Interviewer: We start with a nanobody against the bacterial XisI protein.

Target: MDKLERYRDIIEHALREVVRSTESAETYAAANLRDKAVFDRRADSYLIVRQGWDGRKHINNVVVHVEILDGKIWVQEDWLEDGITAALEAAGIPKSDIVLGFYPADVRPHTEYAVA

Starting design: QVQLQESGGGLVQAGGSLRLSCAASGSTSSINAMGWYRQAPGKEREFVAGIARIGFTDYADSVKGRFTISRDNDTVYLQMNSLKPEDTAVYYCAASEYKGSLRHLPYGYWGQGTQVTVSS

Co-folded model of the target and the binder:
């Protein structure tokens, strides 16, 4: 299996595990919220969206957004308590193939992850 | 630039409650996350709680269930219940322009701190 197909499978599995873990949390059941995975392998865009209602307030927010750009995994947004990168690394993705896309380019060299 | 001002610290008996406030002013439209850190004498500054502009929250394990973070416009609050002597510290408000994990973000803006002392 080529590297990018393996990365796509890893990303989808990691995000499905986040959704499963969140659905079992008492907080979300009580708050009438759901986390939903949205995967587009053609565009290489992988999201979790939190949806629901807090009284009259509609909740529809990105929780995690991961992309594959130029052979690397870009974390564009990540509101998870421990972040998504640990799950990606545990599945065998090297830090050198992960970019924290929510940082500007001049901050990225100060992280453990790739610059681009 | 963003300025942060904390208030609400003080002395309280163990088991008591305090409510901290942090008012943000200046170029606040660029802020995506705010939070609270604390530092006891001789210890490193540690994350307490954070809140994203879009409503996500996170808490350090040591305060989960006792502390509640909330936001009203550009003011963030920390309701601290069931306080323990080990909660004694200077509490700092922090803000970040970034959209990452609240406990791992680099926070670029900081308040001057407010002392919380919990007596036994």
């Amino acid at each position: 299996m080529d590297k990018l197909e393996r990365y796509r499978d890893i990303i989808e599995h990691a995000l499905r595990e986040v959704v499963r873990s969140t659905e079992s949390a008492e907080t979300y059941a009580a708050a009438n919220l759901r986390d939903k995975a949205v995967f587009d392998r053609r565009a290489d865009s992988y999201l979790i969206v939190r949806q629901g209602w807090d009284g009259r307030k509609h909740i529809n927010n990105v929780v995690v957004h991961v992309e594959i750009l130029d052979g690397k995994i870009w974390v564009q947004e990540d509101w998870l308590e421990d972040g998504i990168t640990a799950a990606l690394e545990a599945a065998g993705i090297p830090k050198s193939d992960i970019v924290l896309g929510f940082y500007p380019a001049d901050v990225r060299p100060h992280t453990e992850y790739a610059v681009a | 630039q963003v300025q942060l001002q904390e208030s609400g610290g003080g002395l309280v008996q163990a088991g008591g409650s305090l409510r901290l406030s942090c008012a943000a002013s200046g170029s606040t439209s660029s802020i995506n996350a705010m939070g609270w850190y604390r530092q006891a004498p001789g210890k490193e500054r540690e994350f307490v709680a954070g809140i994203a502009r879009i409503g996500f929250t996170d808490y350090a394990d040591s305060v989960k269930g006792r502390f509640t973070i909330s936001r009203d416009n550009d003011t963030v609050y920390l309701q601290m219940n069931s306080l323990k002597p080990e909660d004694t510290a200077v509490y700092y408000c922090a803000a970040s322009e970034y959209k990452g994990s609240l406990r791992h973000l680099p926070y670029g803006y900081w308040g001057q701190g407010t002392q919380v002392t919990v007596s036994s």

How does it sit?

Designer: It binds mainly through its CDR2 and CDR3 loops. The binder's Ala52, Ile54, Phe56, Lys99 and Leu102 gather around the target's Trp79, while CDR3 also reaches the target's acidic Glu81 and Asp82 and its aromatic Tyr103. Numbering is sequential along each chain, with no antibody scheme. All structures and outcomes here are computed predictions, unverified by measurement.

Interviewer: Is the S101P mutant predicted to lose affinity?

Designer: No, it is predicted to gain a great deal. The binder's Ser101, in CDR3, hydrogen bonds to the backbone of the target's Asp78, Leu80 and Glu81. Proline gives up those bonds and rests against the target's Asp78 and Gly83. Its ring may hold the loop in a shape that fits, outweighing the lost bonds. This becomes the working design.

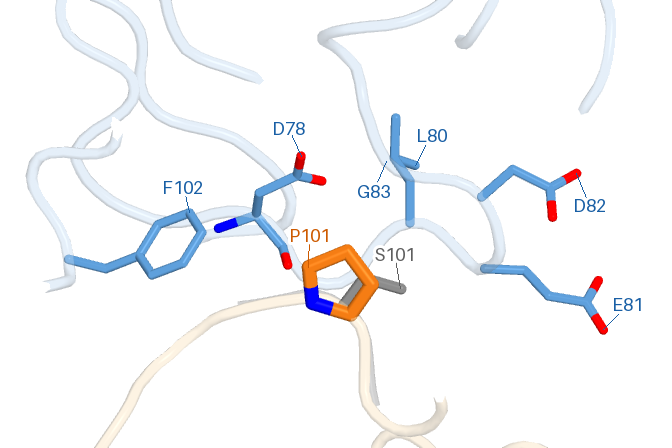
S101P near the target's Asp78, Glu81 and Gly83, with the old side chain gray, the new one orange and target residues blue. Each close-up shows one of several predicted models, with close polar atoms joined by dashes; the text counts only contacts that most of the models share.

Interviewer: Is G100I expected to increase affinity?

Designer: No, a large decrease is expected. The binder's Gly100, also in CDR3, only grazes the target's Asp78, Trp79 and Phe102. With isoleucine there is no reliable binding pose. A side chain that branches so close to the backbone may not suit this part of the loop. Glycine stays.

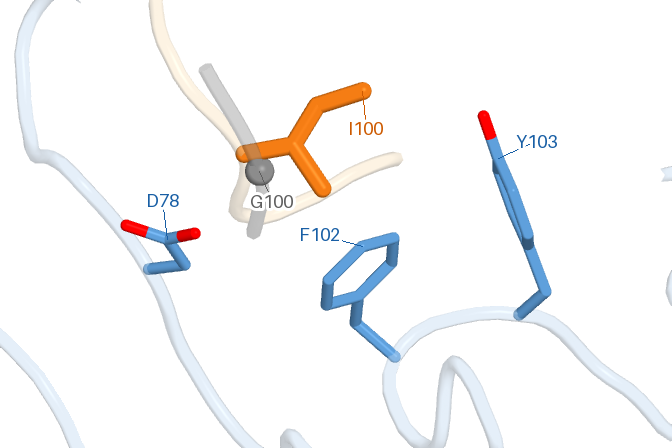
G100I with the target's Asp78, Phe102 and Tyr103.

Interviewer: Assuming the D58S mutant were built, would it beat the working design?

Designer: Most likely, yes, by the prediction. The binder's Asp58, in CDR2, lies against the target's Glu81, putting two negative charges together. Serine is neutral and hardly reaches the glutamate, which presumably relieves the repulsion. The binder's Pro101 also picks up the target's Phe102. D58S joins S101P in the working design.

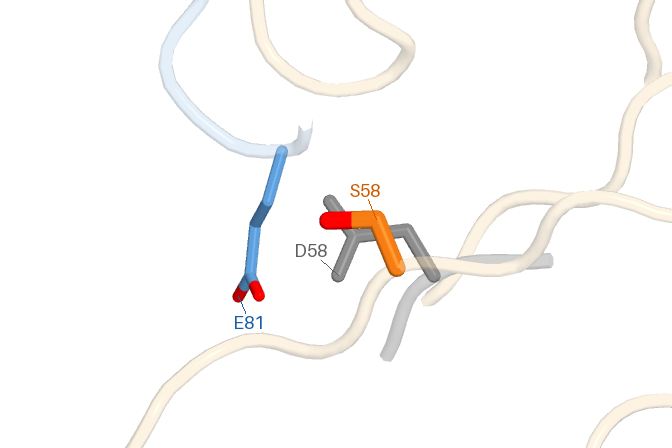
D58S beside the target's Glu81.

Interviewer: What does K99P do to affinity?

Designer: It lowers predicted affinity sharply. The binder's Lys99, in CDR3, lies along the target's Glu77 and Trp79 and makes a backbone hydrogen bond with Asp78. Proline keeps all of that and adds the target's Phe102, so the contacts don't explain the loss. Removing a positive charge near acidic residues, or constraining the backbone here, might be responsible. Lysine stays.

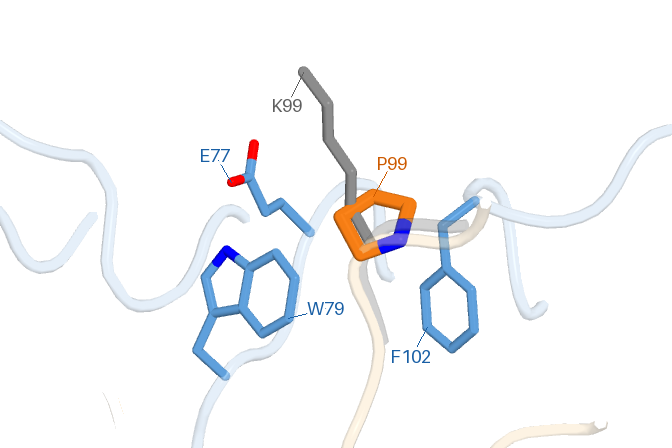
K99P with the target's Glu77, Trp79 and Phe102.

Interviewer: Suppose I say K99I would impair recognition of the target. True?

Designer: True, the model has it severely impaired. Isoleucine touches the target's Glu77, Trp79 and Phe102, but lysine's backbone bond to Asp78 is gone, as is its charge. Added hydrophobic contact seems a poor replacement, and the substitution is dropped.

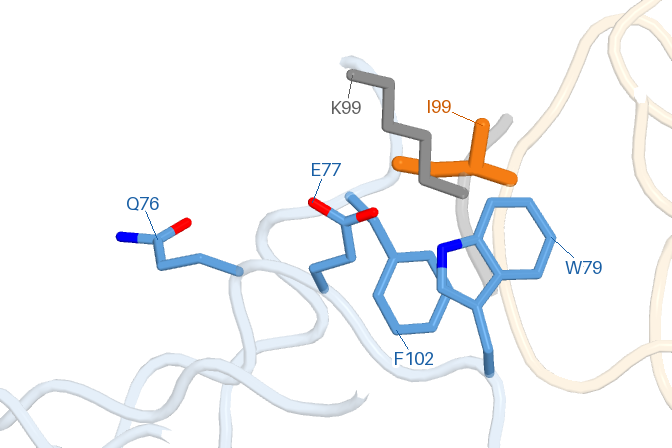
K99I among the target's Gln76, Glu77, Trp79 and Phe102.

Interviewer: Would the A52L mutant bind less well than the working design?

Designer: Yes, it is predicted to bind far less well. The binder's Ala52, in CDR2, sits against the target's Trp79. Leucine does too, and a few contacts appear elsewhere, but the binder's Leu102 loses its hold on that tryptophan. The larger side chain probably crowds a space that is already filled. Alanine stays.

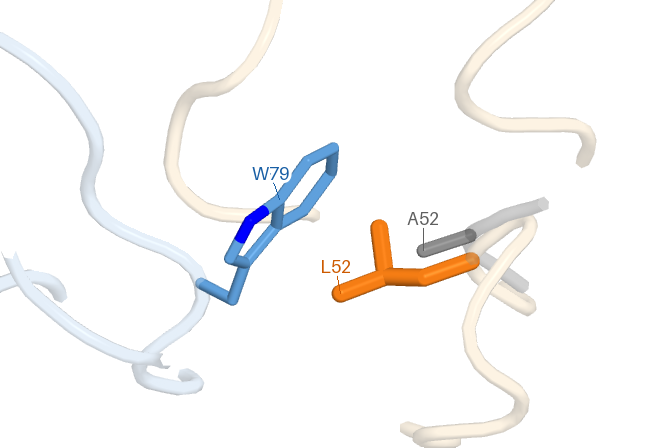
A52L against the target's Trp79.

Interviewer: Does the A52V mutant lose affinity?

Designer: Yes, a large loss is predicted. Valine keeps alanine's contact with the target's Trp79, and again the binder's Leu102 comes away from it. Even two extra carbons appear to be too many, so the working design is unchanged.

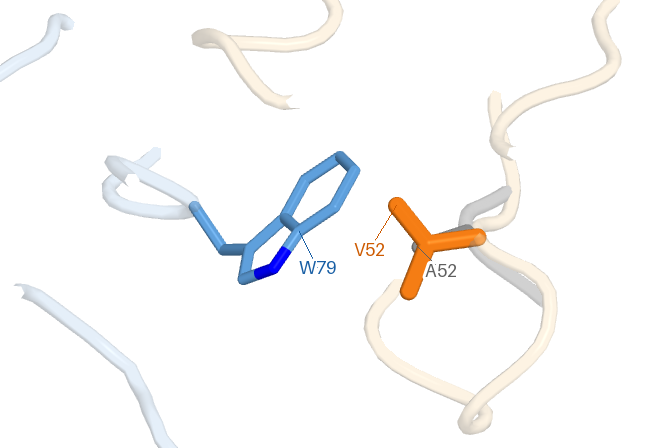
A52V against the target's Trp79.

Interviewer: Should we expect H104V to increase affinity?

Designer: No, no change is expected. In the working design, the binder's His104 in CDR3 only brushes the target's Asp82 and Tyr103, and valine brushes just the tyrosine. There seems little to gain or lose in so light a contact. Histidine stays.

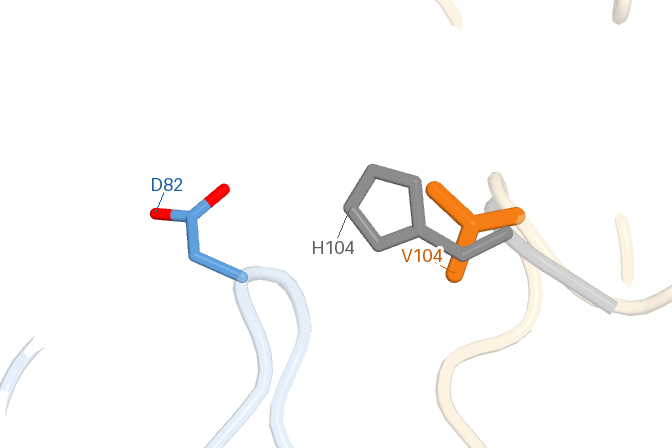
H104V near the target's Asp82.

Interviewer: If the K99R mutant were made, would it outdo the working design?

Designer: Probably not; it is predicted to fall short. Arginine keeps the positive charge and the contact with the target's Trp79, and it forms a salt bridge with Glu77. However, it loses lysine's backbone bond to Asp78. Charge alone apparently cannot replace the way lysine fits, so lysine remains.

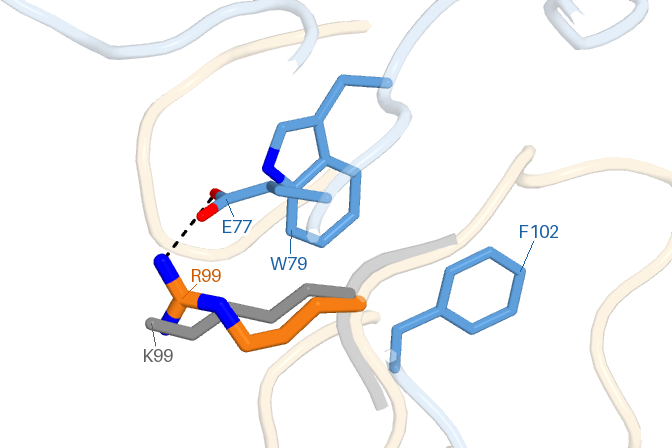
K99R with the target's Glu77, Trp79 and Phe102.

Interviewer: What is the effect of N32V on affinity?

Designer: Nothing meaningful; predicted affinity holds steady. The binder's Asn32, in CDR1, is at the fringe of the target's Trp79. Valine makes firmer contact, as a hydrophobic side chain can with an aromatic ring, but that brings no evident benefit. It is not carried forward.

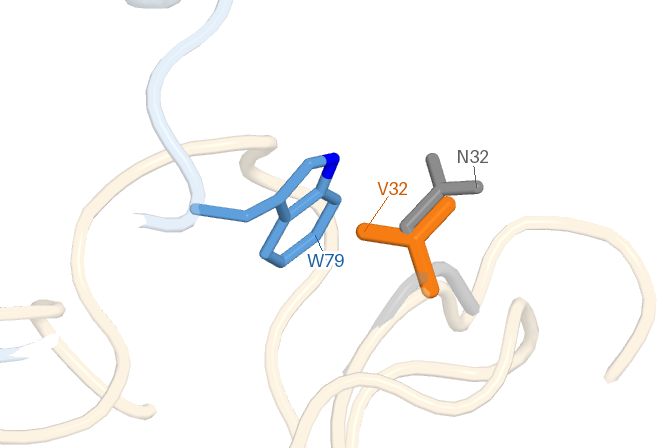
N32V beside the target's Trp79.

Interviewer: True or false: H104S would impair recognition.

Designer: False; modelled recognition stays steady. Like valine, serine gives up histidine's faint touch on the target's Asp82 and only skims Tyr103. With polar and hydrophobic replacements both tolerated, this side chain probably contributes little. The working design keeps histidine.

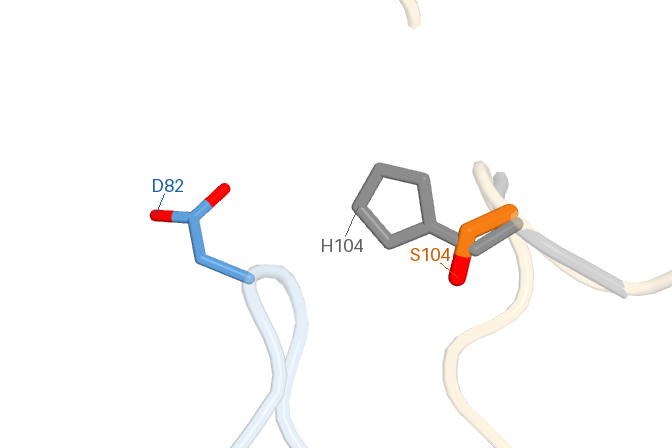
H104S near the target's Asp82.

Interviewer: Would the G100N mutant bind more weakly than the working design?

Designer: No, it is predicted to bind about as well. Asparagine settles against the target's Phe102, which glycine only grazes. The binder's Asn32 and Ala33 gain contact with the target's Trp79, and its Lys99 forms a salt bridge with the target's Glu77, yet there is no net gain. Asparagine can adopt backbone shapes typical of glycine, which may explain why it is tolerated where isoleucine is not. Glycine stays.

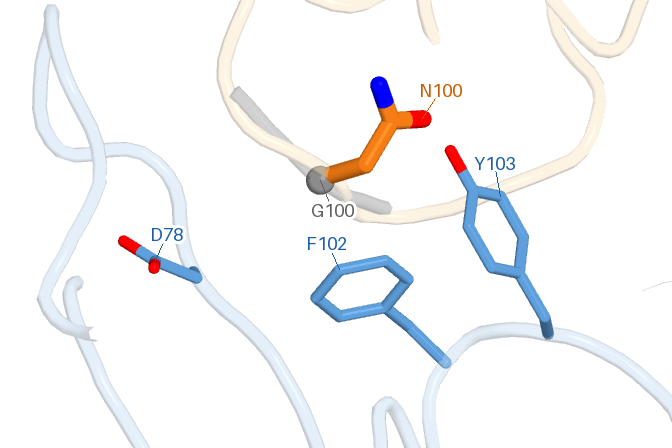
G100N with the target's Asp78, Phe102 and Tyr103.

Interviewer: Does the K99Y mutant give up any affinity?

Designer: Yes, the predicted loss is large. Lysine has a defined place along the target's Glu77, Asp78 and Trp79, whereas the tyrosine mutant finds no dependable pose. A broad, uncharged ring may fit poorly where a slender, charged chain lies. It is set aside.

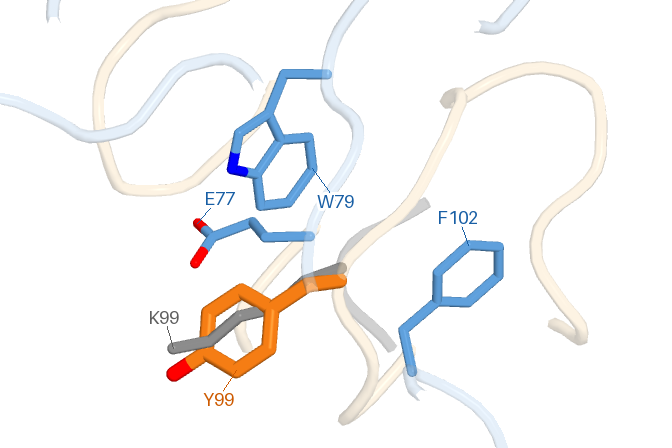
K99Y with the target's Glu77, Trp79 and Phe102.

Interviewer: Is an increase in affinity expected from P101T?

Designer: No, a steep decrease is expected. Threonine restores the backbone hydrogen bond that the original serine makes with the target's Asp78, and it still touches Gly83. It loses proline's packing against Asp78 and Phe102. Since both serine and threonine do much worse, the ring's shape and rigidity seem to matter more than that bond. Proline stays.

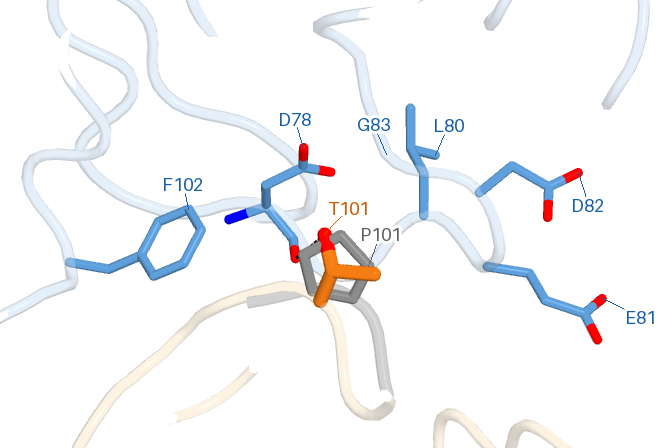
P101T with the target's Asp78, Gly83 and Phe102.

Interviewer: Assuming someone built the K99G mutant, would it beat the working design?

Designer: Probably not; the model has it falling short. Glycine loses lysine's packing on the target's Glu77 and its backbone bond to Asp78, and it only skims Trp79, Phe102 and Tyr103. The loss is milder than with proline, isoleucine or tyrosine, which suggests that an ill-fitting side chain costs more here than none. Lysine is kept.

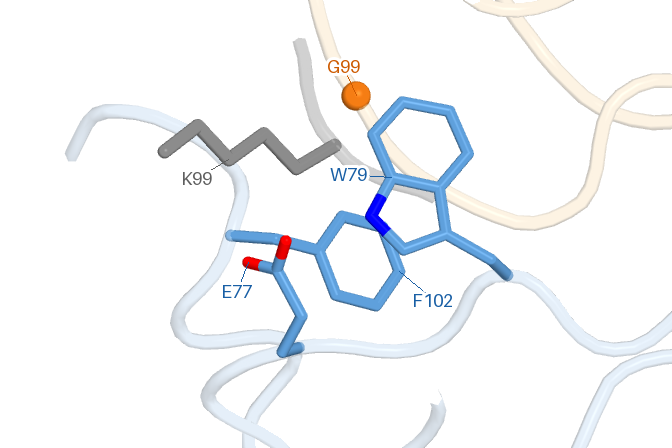
K99G with the target's Glu77, Trp79 and Phe102.

Interviewer: What does R103A do to affinity?

Designer: Nothing of note is predicted. In the working design, the binder's Arg103 in CDR3 forms a salt bridge with the target's Glu81, while alanine makes no lasting contact. Salt bridges exposed to water often contribute little, and that may be so here. Arginine stays, as removing it gains nothing.

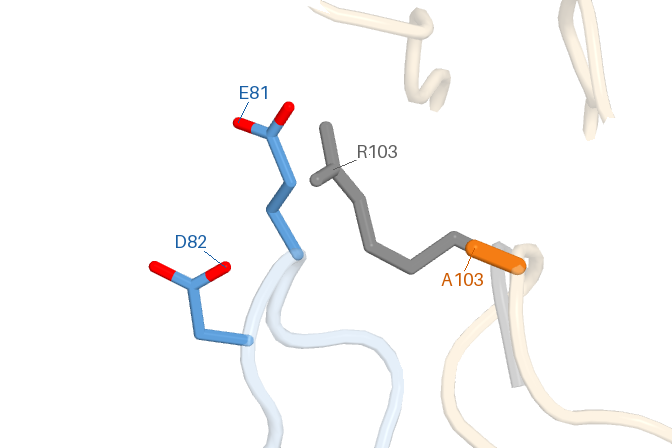
R103A near the target's Glu81 and Asp82.

Interviewer: I put it to you that I54A would impair recognition. Is that true?

Designer: Not true; recognition is predicted to improve. The binder's Ile54, in CDR2, touches the target's Asn61 and Trp79. Alanine lets go of the tryptophan but still touches Asn61 and makes a backbone hydrogen bond to it, a bond seen in the starting design but missing from the working one. The binder's Ala33 also gains the target's Trp79, and its Phe56 gains the target's Val62. Less bulk may let the loop sit closer. I54A joins S101P and D58S in the working design.

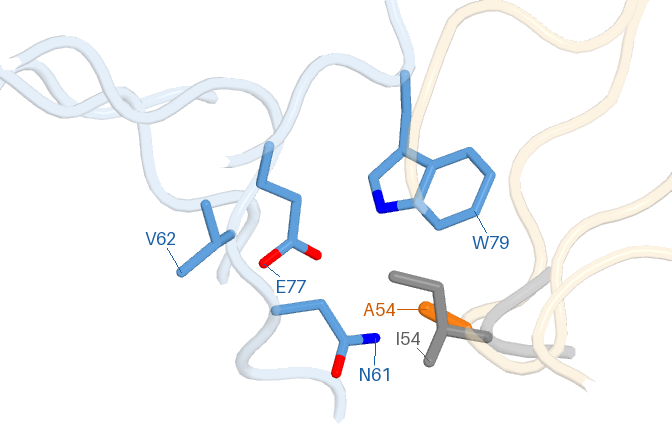
I54A with the target's Asn61, Val62, Glu77 and Trp79.

Interviewer: Would the G100W mutant bind less well than this working design?

Designer: Yes, far less well, the model predicts. Where glycine hardly touches anything, tryptophan presses against the target's Asp78, Thr85, Leu100 and Phe102. The longer list of contacts doesn't explain the loss, though fitting so large a ring may strain the loop. Glycine stays.

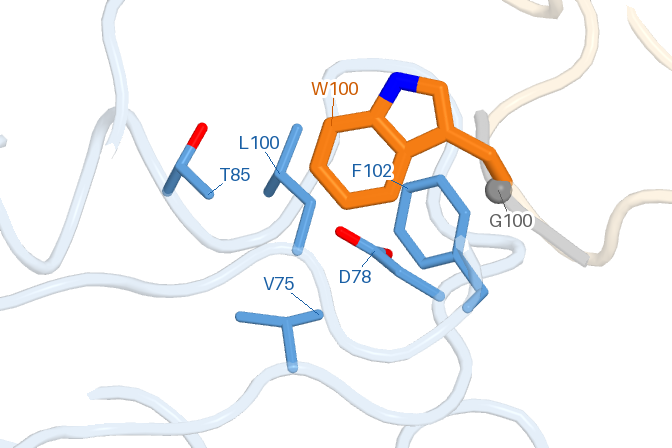
G100W among the target's Asp78, Thr85, Leu100 and Phe102.

Interviewer: Does the P106L mutant lose affinity?

Designer: No, it gains predicted affinity. The binder's Pro106, in CDR3, rests on the target's Tyr103. Leucine keeps that contact and adds a backbone hydrogen bond to the tyrosine. The binder's Leu105 now meets the target's Phe102 and Tyr103, and the binder's Arg103 gains a salt bridge with the target's Asp82. Replacing proline frees a backbone NH and loosens the chain, which may let this stretch settle onto the aromatic patch. The substitution is kept.

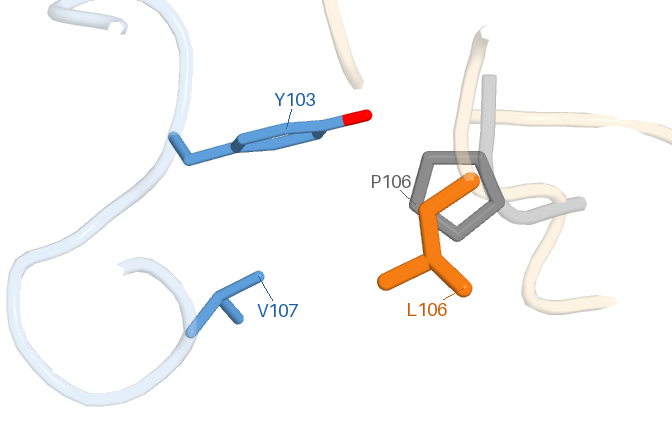
P106L with the target's Tyr103 and Val107.

Interviewer: Which design comes out best overall?

Designer: The one carrying I54A, D58S, S101P and P106L. It is predicted to bind far better than the starting design, with a confidently modelled interface.

Final design: QVQLQESGGGLVQAGGSLRLSCAASGSTSSINAMGWYRQAPGKEREFVAGIARAGFTSYADSVKGRFTISRDNDTVYLQMNSLKPEDTAVYYCAASEYKGPLRHLLYGYWGQGTQVTVSS

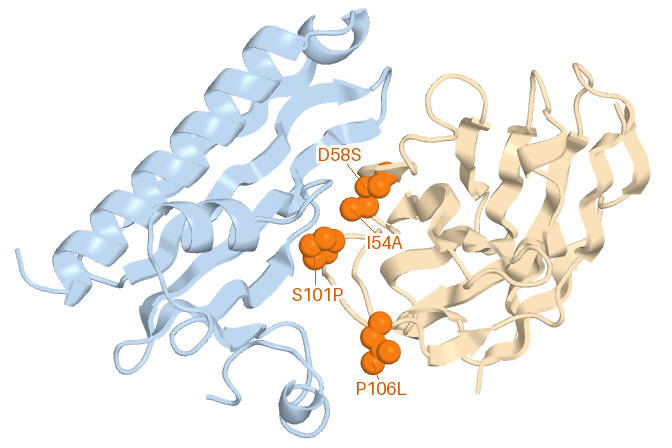
The whole final complex, with the target pale blue, the binder pale orange and side chains that differ from the start as orange spheres.

Interviewer: So what does this target want from a binder?

Designer: The predictions favor a close fit around the target's Trp79, supplied by the binder's Ala33, Ala52, Phe56, Lys99 and Leu102. Of these, only positions 52 and 99 are varied: 52 needs to stay small, and 99 prefers lysine, with its slender chain, charge and backbone bond to the target's Asp78. Alanine suits binder position 54, beside the target's Asn61. Near the target's Glu81, which pairs with the binder's Lys64, position 58 does better with neutral serine than with an acid.

In CDR3, the predictions favor glycine or asparagine at 100, proline at 101 and leucine at 106, with the binder's Tyr98, Leu105 and Leu106 covering the target's patch of Phe102, Tyr103 and Pro104. Binder positions 32, 103 and 104 tolerate the substitutions tried. The things to avoid are extra bulk at 52, large or hydrophobic branched side chains at 100, replacing Lys99, and trading Pro101 for a hydrogen bond. More contacts alone are no promise of better predicted binding.